The site poses the problem of covering exposed aromatic and aliphatic side chains on a mostly helical surface while accommodating the lysines and arginine beside them. The target is a DUF4442 domain-containing protein from Bacteroidota, possibly a single domain of it. All structures and outcomes here are computed predictions, and none has been tested by experiment.

Target sequence: MNKLRIYYQKARGSTFYRWLFNQVLWRTVPFNHPHKLRVSGFEEDALTIEAPYKRANLNHVKGIHACLLATLCEYAVGLSLMLQIDPRQYRLLLKSIHMTYHYQVRSTVKIRWGITAGAIEEIKQALNNSDAILKTFTAEVYDVAGNHICTGEIEWQLKAWNKVTTSAP

Starting minibinder, 67 residues: GEATIEEAKKAFAEAYEGYKKGTMEEAIDKVIEKLKDKLPDEDGKDMVRLFFRLLLEDPELAEKPFD

Here is the predicted structure of the unmutated complex.
């Protein structure tokens, strides 16, 4: 069991550990710290991340910046995968992000995203038969009123570390 | 809850001031002792150790880590 998942399970049961989990994440992924992307939901098979309406997150017309929304999608998918797949056993490489923006938003936004243990097991089984797989995940961001703000197609390469060459770019 | 978070912030701030005068291990041990009633197992203590090490990687943030 990876350490990140152990910490996540503690955060599910305690406001103190929930606070500490986000403090750790902000220092582990320092790009997210100024934007205060916060894990606010801790379900068994899904998490929720919020991006607040604050100056650091805004574009020139005071809407949430398009790249902040892309970051939110990538973060939700990536963190969810890391909770289910030990990064010391599997390489997780972000290959592409394709965003479609439906509405401009001037409020806090949220994404709830998850992947089942069964879907993860299918990925691991596929890696028994292939050196690597390439998988695209769909992520959707909503505002506080429930409007669908944008959609991200987040493409990841997954590979077992015992099949990764050290010279590959 | 809220009282526990404020207690932890104070413990981390005091430990950081002590770290400037001592070792990381001594500072970490002080945080864990101050919060031991909230850290009943080794996994919780590990999480505190991790956070403190990460905090020290950026000294400017370590001075005011919770602003």
């Amino acid at each position: 069991m990876n350490k990140l998942r152990i910490y996540y399970q503690k955060a599910r049961g305690s406001t103190f550990y929930r606070w500490l989990f986000n403090q750790v994440l902000w220092r582990t992924v320092p790009f997210n710290h100024p934007h205060k992307l916060r894990v606010s939901g801790f379900e068994e098979d899904a998490l929720t991340i919020e991006a607040p309406y604050k100056r650091a997150n805004l574009n020139h017309v005071k809407g949430i910046h398009a790249c902040l929304l892309a970051t939110l999608c990538e973060y939700a998918v990536g963190l969810s995968l890391m909770l289910q797949i030990d990064p010391r056993q599997y390489r997780l490489l972000l290959k592409s992000i394709h965003m479609t923006y439906h509405y401009q938003v001037r409020s806090t936004v949220k994404i709830r995203w998850g992947i089942t243990a069964g879907a993860i097991e299918e990925i691991k089984q596929a890696l028994n038969n292939s050196d690597a797989i390439l998988k695209t995940f769909t992520a959707e961001v909503y505002d506080v009123a429930g409007n669908h703000i944008c959609t991200g197609e987040i493409e990841w390469q997954l590979k077992a570390w015992n099949k990764v060459t050290t010279s590959a770019p | 809850g809220e009282a526990t978070i404020e207690e932890a912030k104070k413990a981390f701030a005091e430990a950081y001031e002590g770290y400037k005068k001592g070792t990381m291990e001594e500072a970490i041990d002080k945080v864990i002792e101050k919060l031991k009633d909230k850290l009943p197992d080794e996994d919780g203590k590990d999480m505190v150790r991790l956070f403190f090490r990460l905090l020290l990687e950026d000294p400017e943030l370590a001075e005011k880590p919770f602003d």

Target residues are always marked as such, and all others belong to the binder. At the start, binder helix 1 lies against target F16 and W19, while helix 3 covers a patch around target Y7, L20 and V24. D41 and D46 form salt bridges with target K10 and K3, respectively. Each variant is made from the reference, the best design so far.

## Variant 1: L61R

L61 sits in a loop and rests against target H33. With arginine there, predicted affinity is higher, and this variant becomes the reference. R61 keeps the packing and adds a hydrogen bond to the histidine. Leucine's side chain cannot form that bond, which may explain the gain.

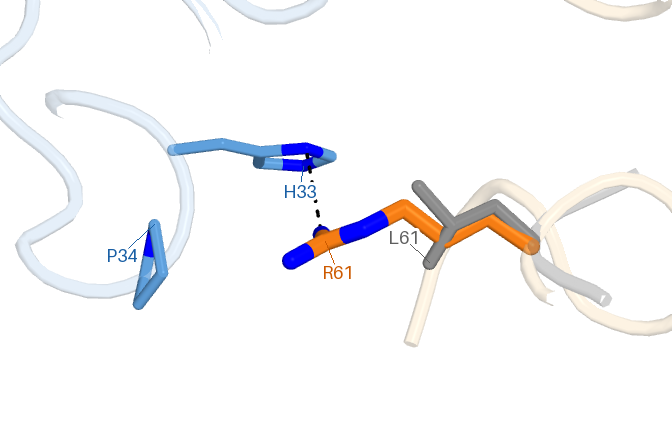
L61R beside target H33 and P34, with the old side chain in gray, the new one in orange and target residues in blue. Here and below, any dashes link polar atoms that lie close in one sampled model; a bond that most other predictions lack is treated as absent in the text.

## Variant 2: A3V and A13K

Neither loop residue A3 nor A13 in helix 1 touches the target consistently. The pair of mutations is computed to be favorable and is carried forward. V3 now meets target F16, as do E2 and V48, while K13 has no steady partner. K38 and L39 lose their hold on target Y17. Better coverage of the exposed phenyl ring is a plausible cause, though neither mutation is tested alone.

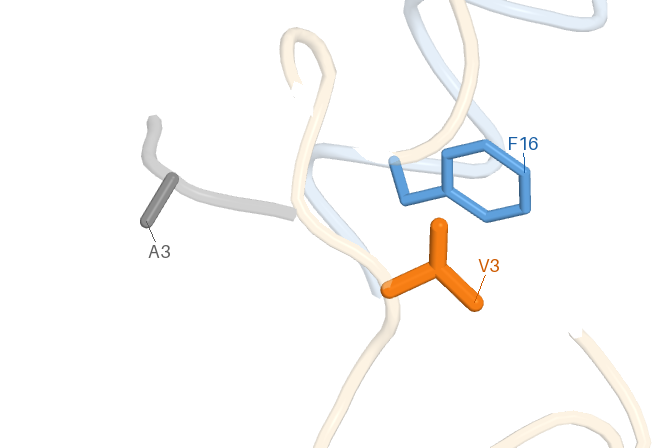
A3V near target F16, with the old binder laid onto the new pose.

## Variant 3: G18L and M47F

G18 in helix 1 has no stable target contact, whereas M47 in helix 3 lies among target Y7, Y17, L20 and F21. The modelled interaction gets stronger, so both mutations enter the reference. F47 retains those neighbors and also reaches target V24, while L18 stays off the interface. Contacts with target W19 and R27 rearrange, and R61 stops packing against target H33. A ring may suit this aromatic pocket, but leucine could also contribute by stabilizing helix 1.

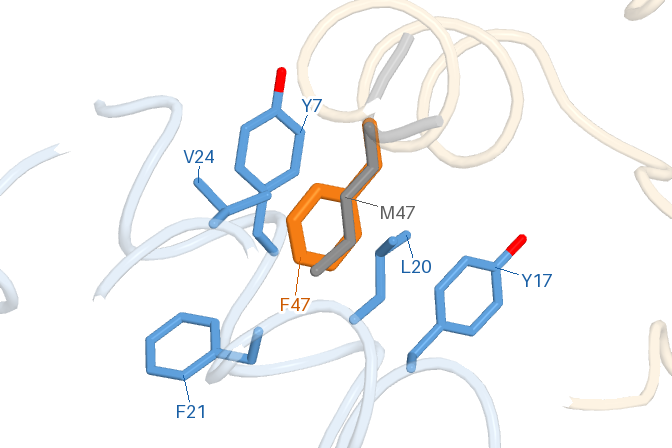
M47F among target Y7, Y17, L20, F21 and V24.

## Variant 4: L39Q and F47L

Loop residue L39 only grazes target Y17, and F47 occupies the aromatic pocket. This variant is predicted to bind more weakly and is dropped. Q39 finds no steady partner, and L47 keeps target Y7, L20 and V24 but loses target Y17 and F21. Both mutations withdraw nonpolar surface from around target Y17, which may account for their joint cost.

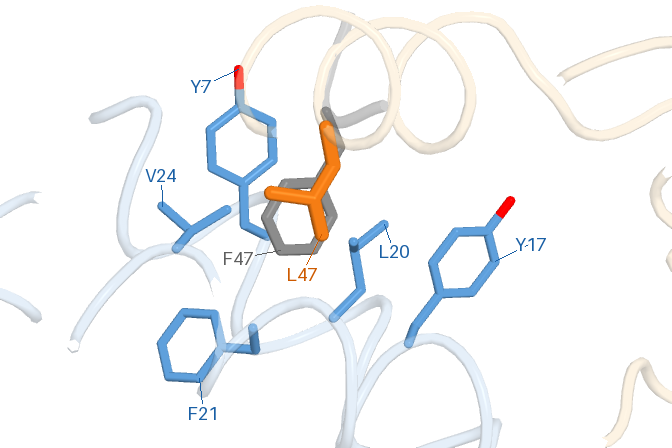
F47L with target Y7, Y17, L20, F21 and V24.

## Variant 5: K10A

The binder's K10, in helix 1, makes no lasting contact with the target. Predicted affinity is about the same with alanine, and the reference stands. A10 is likewise off the interface, and the loss of L54's contact with target T28 appears to matter little.

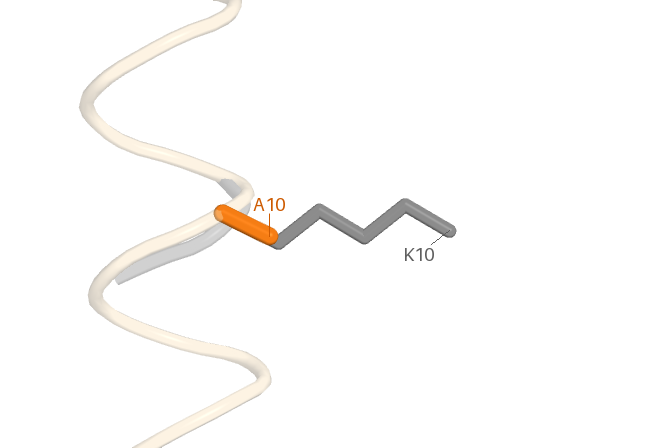
K10A on the binder, with no target residue close enough to draw.

## Variant 6: K64H

K64 is a loop residue without a steady target partner. Its replacement is computed to be roughly neutral and is not kept. H64 finds no partner either. Elsewhere, the salt bridge from D46 to target K3 disappears, suggesting that this pairing contributes little.

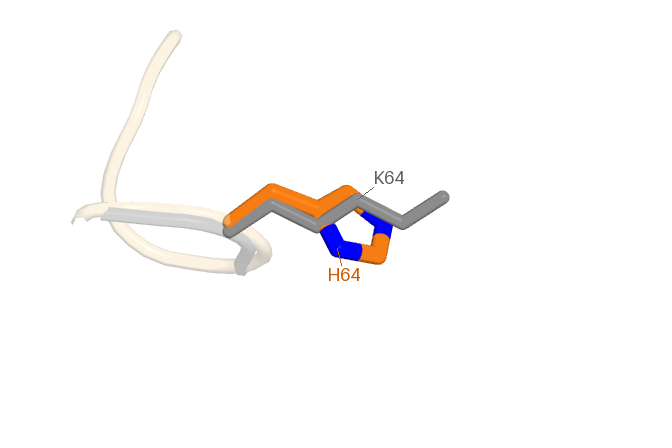
K64H, with no target residue near enough to show.

## Variant 7: D46T

D46 in helix 3 pairs with target K3. With threonine, the modelled interaction is essentially unchanged, so the reference keeps aspartate. T46 gives up the salt bridge and just brushes target Y7, while F66 gains contact with target Q23. Exposed ion pairs compete with water, which may be why this one is dispensable.

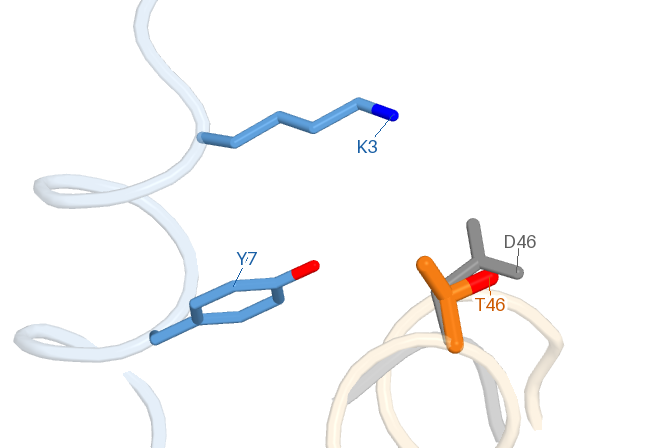
D46T near target K3 and Y7.

## Variant 8: F51L and F66Y

F51 in helix 3 touches target W19, L20, Q23 and V24, and loop residue F66 leans on target W19. The double mutant is predicted to bind about as tightly as the reference and is set aside. L51 preserves the same contacts, and Y66 touches target Q23 as well as W19. Leucine seems able to cover this patch, at least in the company of Y66.

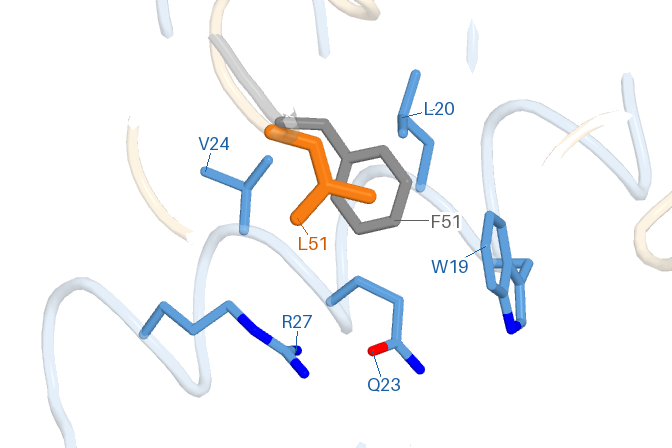
F51L with target W19, L20, Q23, V24 and R27.

## Variant 9: V3Y and V48W

V3 in the N-terminal loop and V48 in helix 3 both rest against target F16. Predicted affinity is lower, and the valines stay. Both new rings still touch target F16, and F66 gains target Q23, but F51 loses target V24 and L54 loses target T28. The extra bulk may displace helix 3, though either mutation could be responsible.

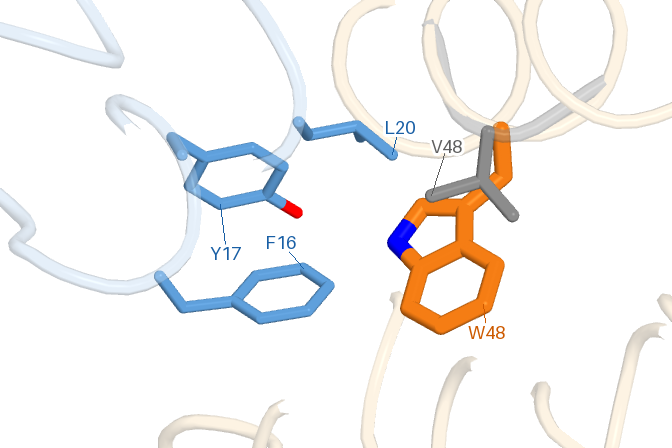
V48W beside target F16, Y17 and L20.

## Variant 10: F47I and F51H

F47 fills the aromatic pocket, and F51, one helical turn away, spans target W19, L20, Q23 and V24. Changing both is computed to be unfavorable, and the reference is retained. I47 picks up target K10 but loses target F21 and V24, while H51 holds only target L20 and Q23. A8 and F66 leave target W19, and P65 loses its backbone hydrogen bond to target R27. A smaller, β-branched residue next to a more polar ring probably covers the hydrophobic center less well.

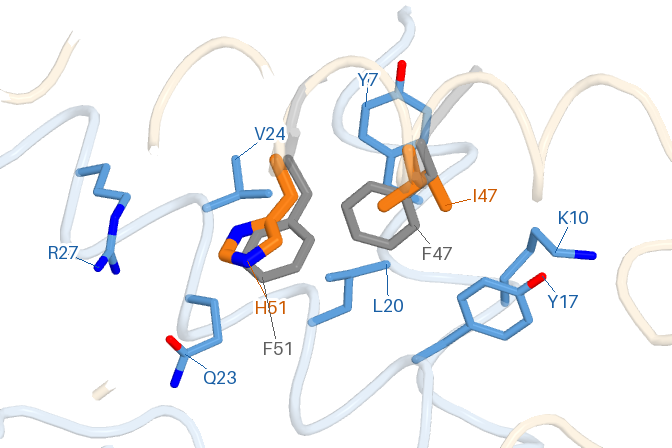
F47I and F51H with target Y7, K10, Y17, L20, Q23, V24 and R27.

## Variant 11: A15G

A15 lies in helix 1, with no consistent target contact. The glycine variant is predicted to bind more tightly and becomes the reference. G15 is also off the interface, but E2 gains a hydrogen bond to the backbone of target T15, F12 meets target W19, and F51 meets target R27. Meanwhile A8 and F51 leave target W19, and L55 loosens from target R27. Glycine usually destabilizes helices, so a subtle repositioning of the binder is only a tentative explanation.

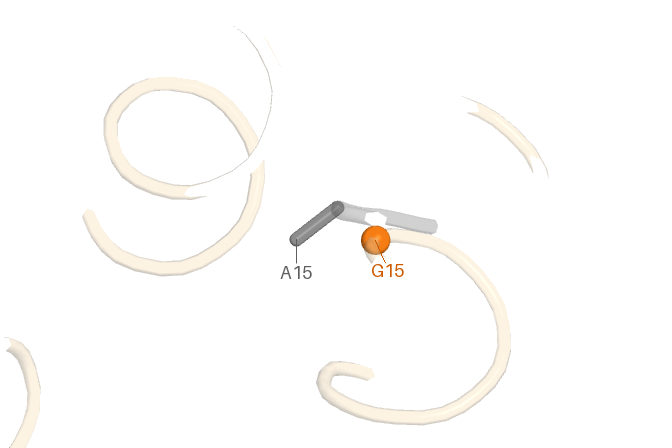
A15G, with no target residue within drawing range.

## Variant 12: V3F

V3 sits against target F16. The modelled interaction gets weaker with phenylalanine, and the mutation is discarded. F3 has no steady contact, and neighboring E2 loses its packing and hydrogen bond with target S14, along with its bond to the backbone of target T15. As may be true of V3Y, a ring seems too large for this loop to sit comfortably.

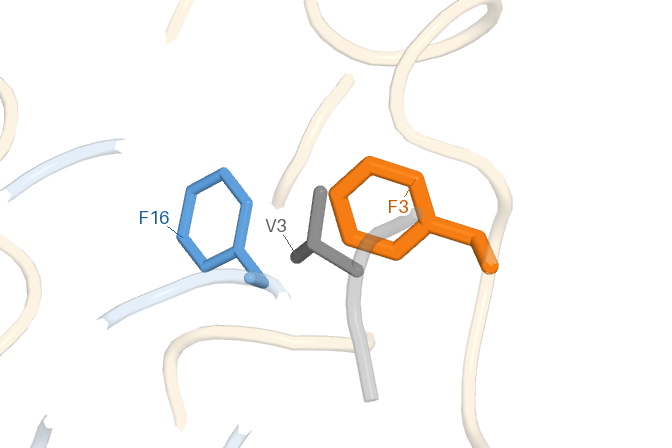
V3F near target F16, with the old binder superposed on the new pose.

## Variant 13: L39V

In the current reference, loop residue L39 lies against target Y17. Valine leaves predicted affinity about level and is not adopted. V39 only skims target F16 and Y17, so close packing here appears unnecessary, at least while F47 also covers that tyrosine.

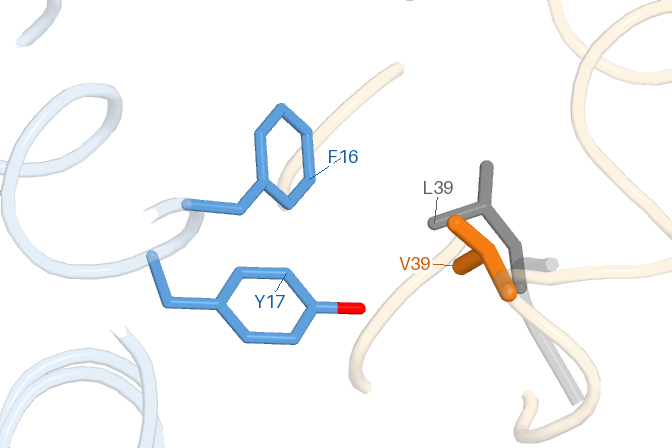
L39V beside target F16 and Y17.

## Variant 14: L50F and L55W

In helix 3, L50 contacts target Y7 and V24, and L55 lies just within reach of target R27. The pair is computed to make little difference, and both leucines remain. The new rings have the same partners as before. D46 gains a hydrogen bond to target Y7 and F47 reaches target K10, but R61, P65 and F66 lose their respective contacts with target H33, R27 and Q23. These gains and losses may cancel.

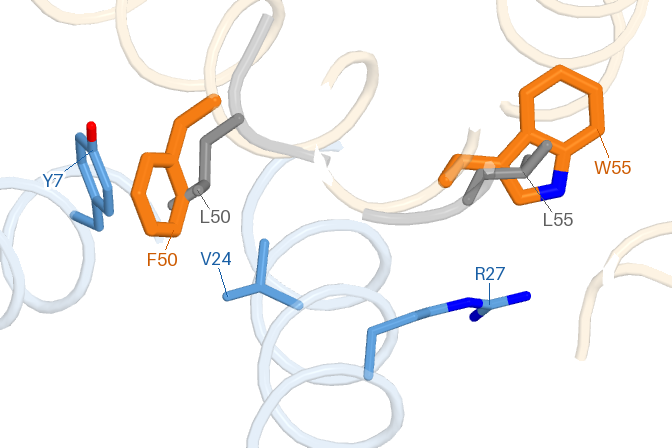
L50F and L55W with target Y7, V24 and R27.

## Variant 15: D43L and F51T

D43 in helix 3 touches target I6, and F51 now covers target L20, Q23, V24 and R27. Modelled binding holds about steady, leaving the reference in place. L43 extends to target Y7 and K10, while T51 keeps all its partners except target R27, which D58 now touches. A8 regains target W19, and F47 loses target V24. Added packing at position 43 might offset a smaller residue at 51, or both changes might be harmless.

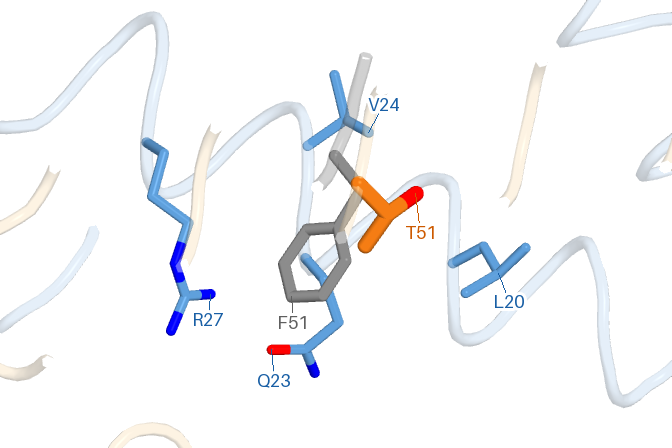
F51T with target L20, Q23, V24 and R27.

## Variant 16: F47L

F47 contacts target Y7, Y17, L20, F21 and V24. With leucine as the sole change, predicted affinity is about the same, and the reference keeps phenylalanine. L47 retains only target Y7 and L20, and V48 gains target L20. The contacts do not readily explain this tolerance. It suggests that the cost in variant 4 comes from L39Q or the combination, although the reference has since acquired A15G.

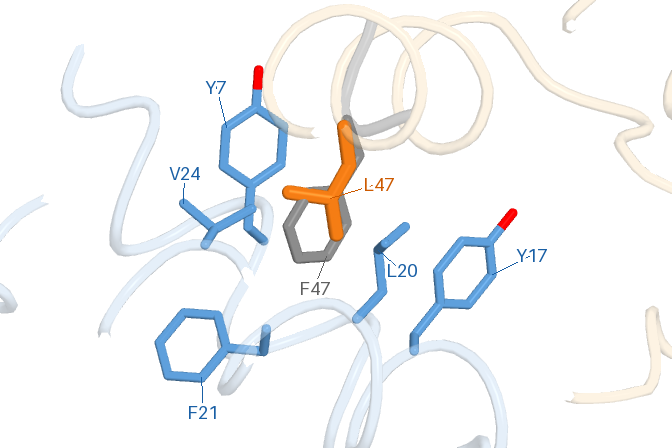
F47L amid target Y7, Y17, L20, F21 and V24.

## Variant 17: K9N and F12L

K9 and F12, both in helix 1, lie against target W19. The variant is predicted to bind more weakly and is not carried forward. N9 only grazes the indole, and L12 has no stable contact. A8 shifts from target F16 to target W19, which F51 also reaches, while L55 gains target R27 and R61 loses target H33. The shorter side chains probably cover the tryptophan less well, but their separate effects are unknown.

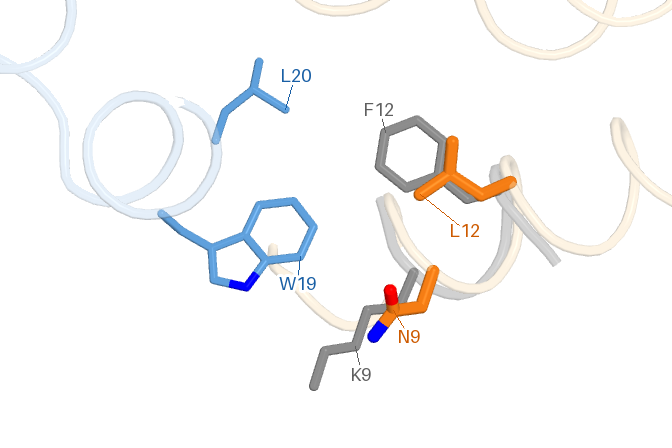
F12L and K9N near target W19 and L20.

## The final design

The best design is variant 11, which carries A3V, A13K, A15G, G18L, M47F and L61R. It is computed to be far more favorable than the start, and its interface is predicted with confidence.

Final sequence: GEVTIEEAKKAFKEGYELYKKGTMEEAIDKVIEKLKDKLPDEDGKDFVRLFFRLLLEDPERAEKPFD

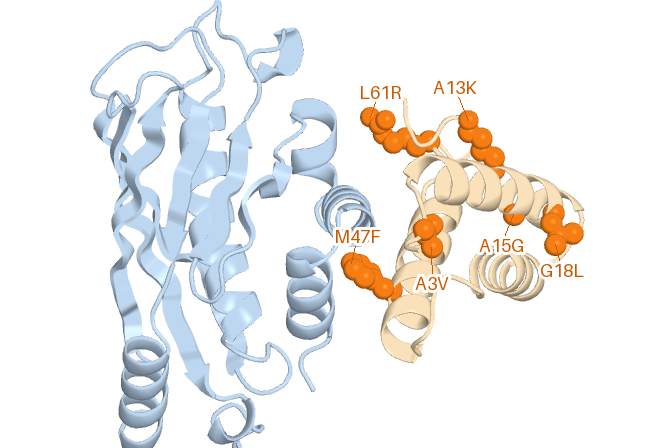
The whole final complex, with the target in pale blue, the binder in pale orange and side chains that differ from the start as orange spheres.

## What this target wants

The predictions favor a largely hydrophobic helix face, with F47, L50, F51 and L54 covering the surface around target Y7, L20 and V24. Aromatic rings are not obligatory here. Position 47 tolerates leucine, and position 51 accepts leucine or threonine in the pairs tried.

Around target F16, the models prefer compact nonpolar residues, valine at positions 3 and 48, with E2 hydrogen bonding to target S14 and the nearby backbone. Target W19 is covered by I5, K9, F12 and F66, where a long side chain at 9 together with a ring at 12 is favored. At the rim, arginine is preferred to leucine at position 61, although the final model shows only packing with target H33. D41 pairs with target K10 and the P65 backbone bonds to target R27, but neither position is tested directly.

The predictions argue against an aromatic residue at position 3, alone or with tryptophan at 48, and against paired changes that thin the nonpolar cover: L39Q with F47L, F47I with F51H, and K9N with F12L. Extra bulk at 50 and 55 brings no computed benefit, and the salt bridge to target K3 appears optional.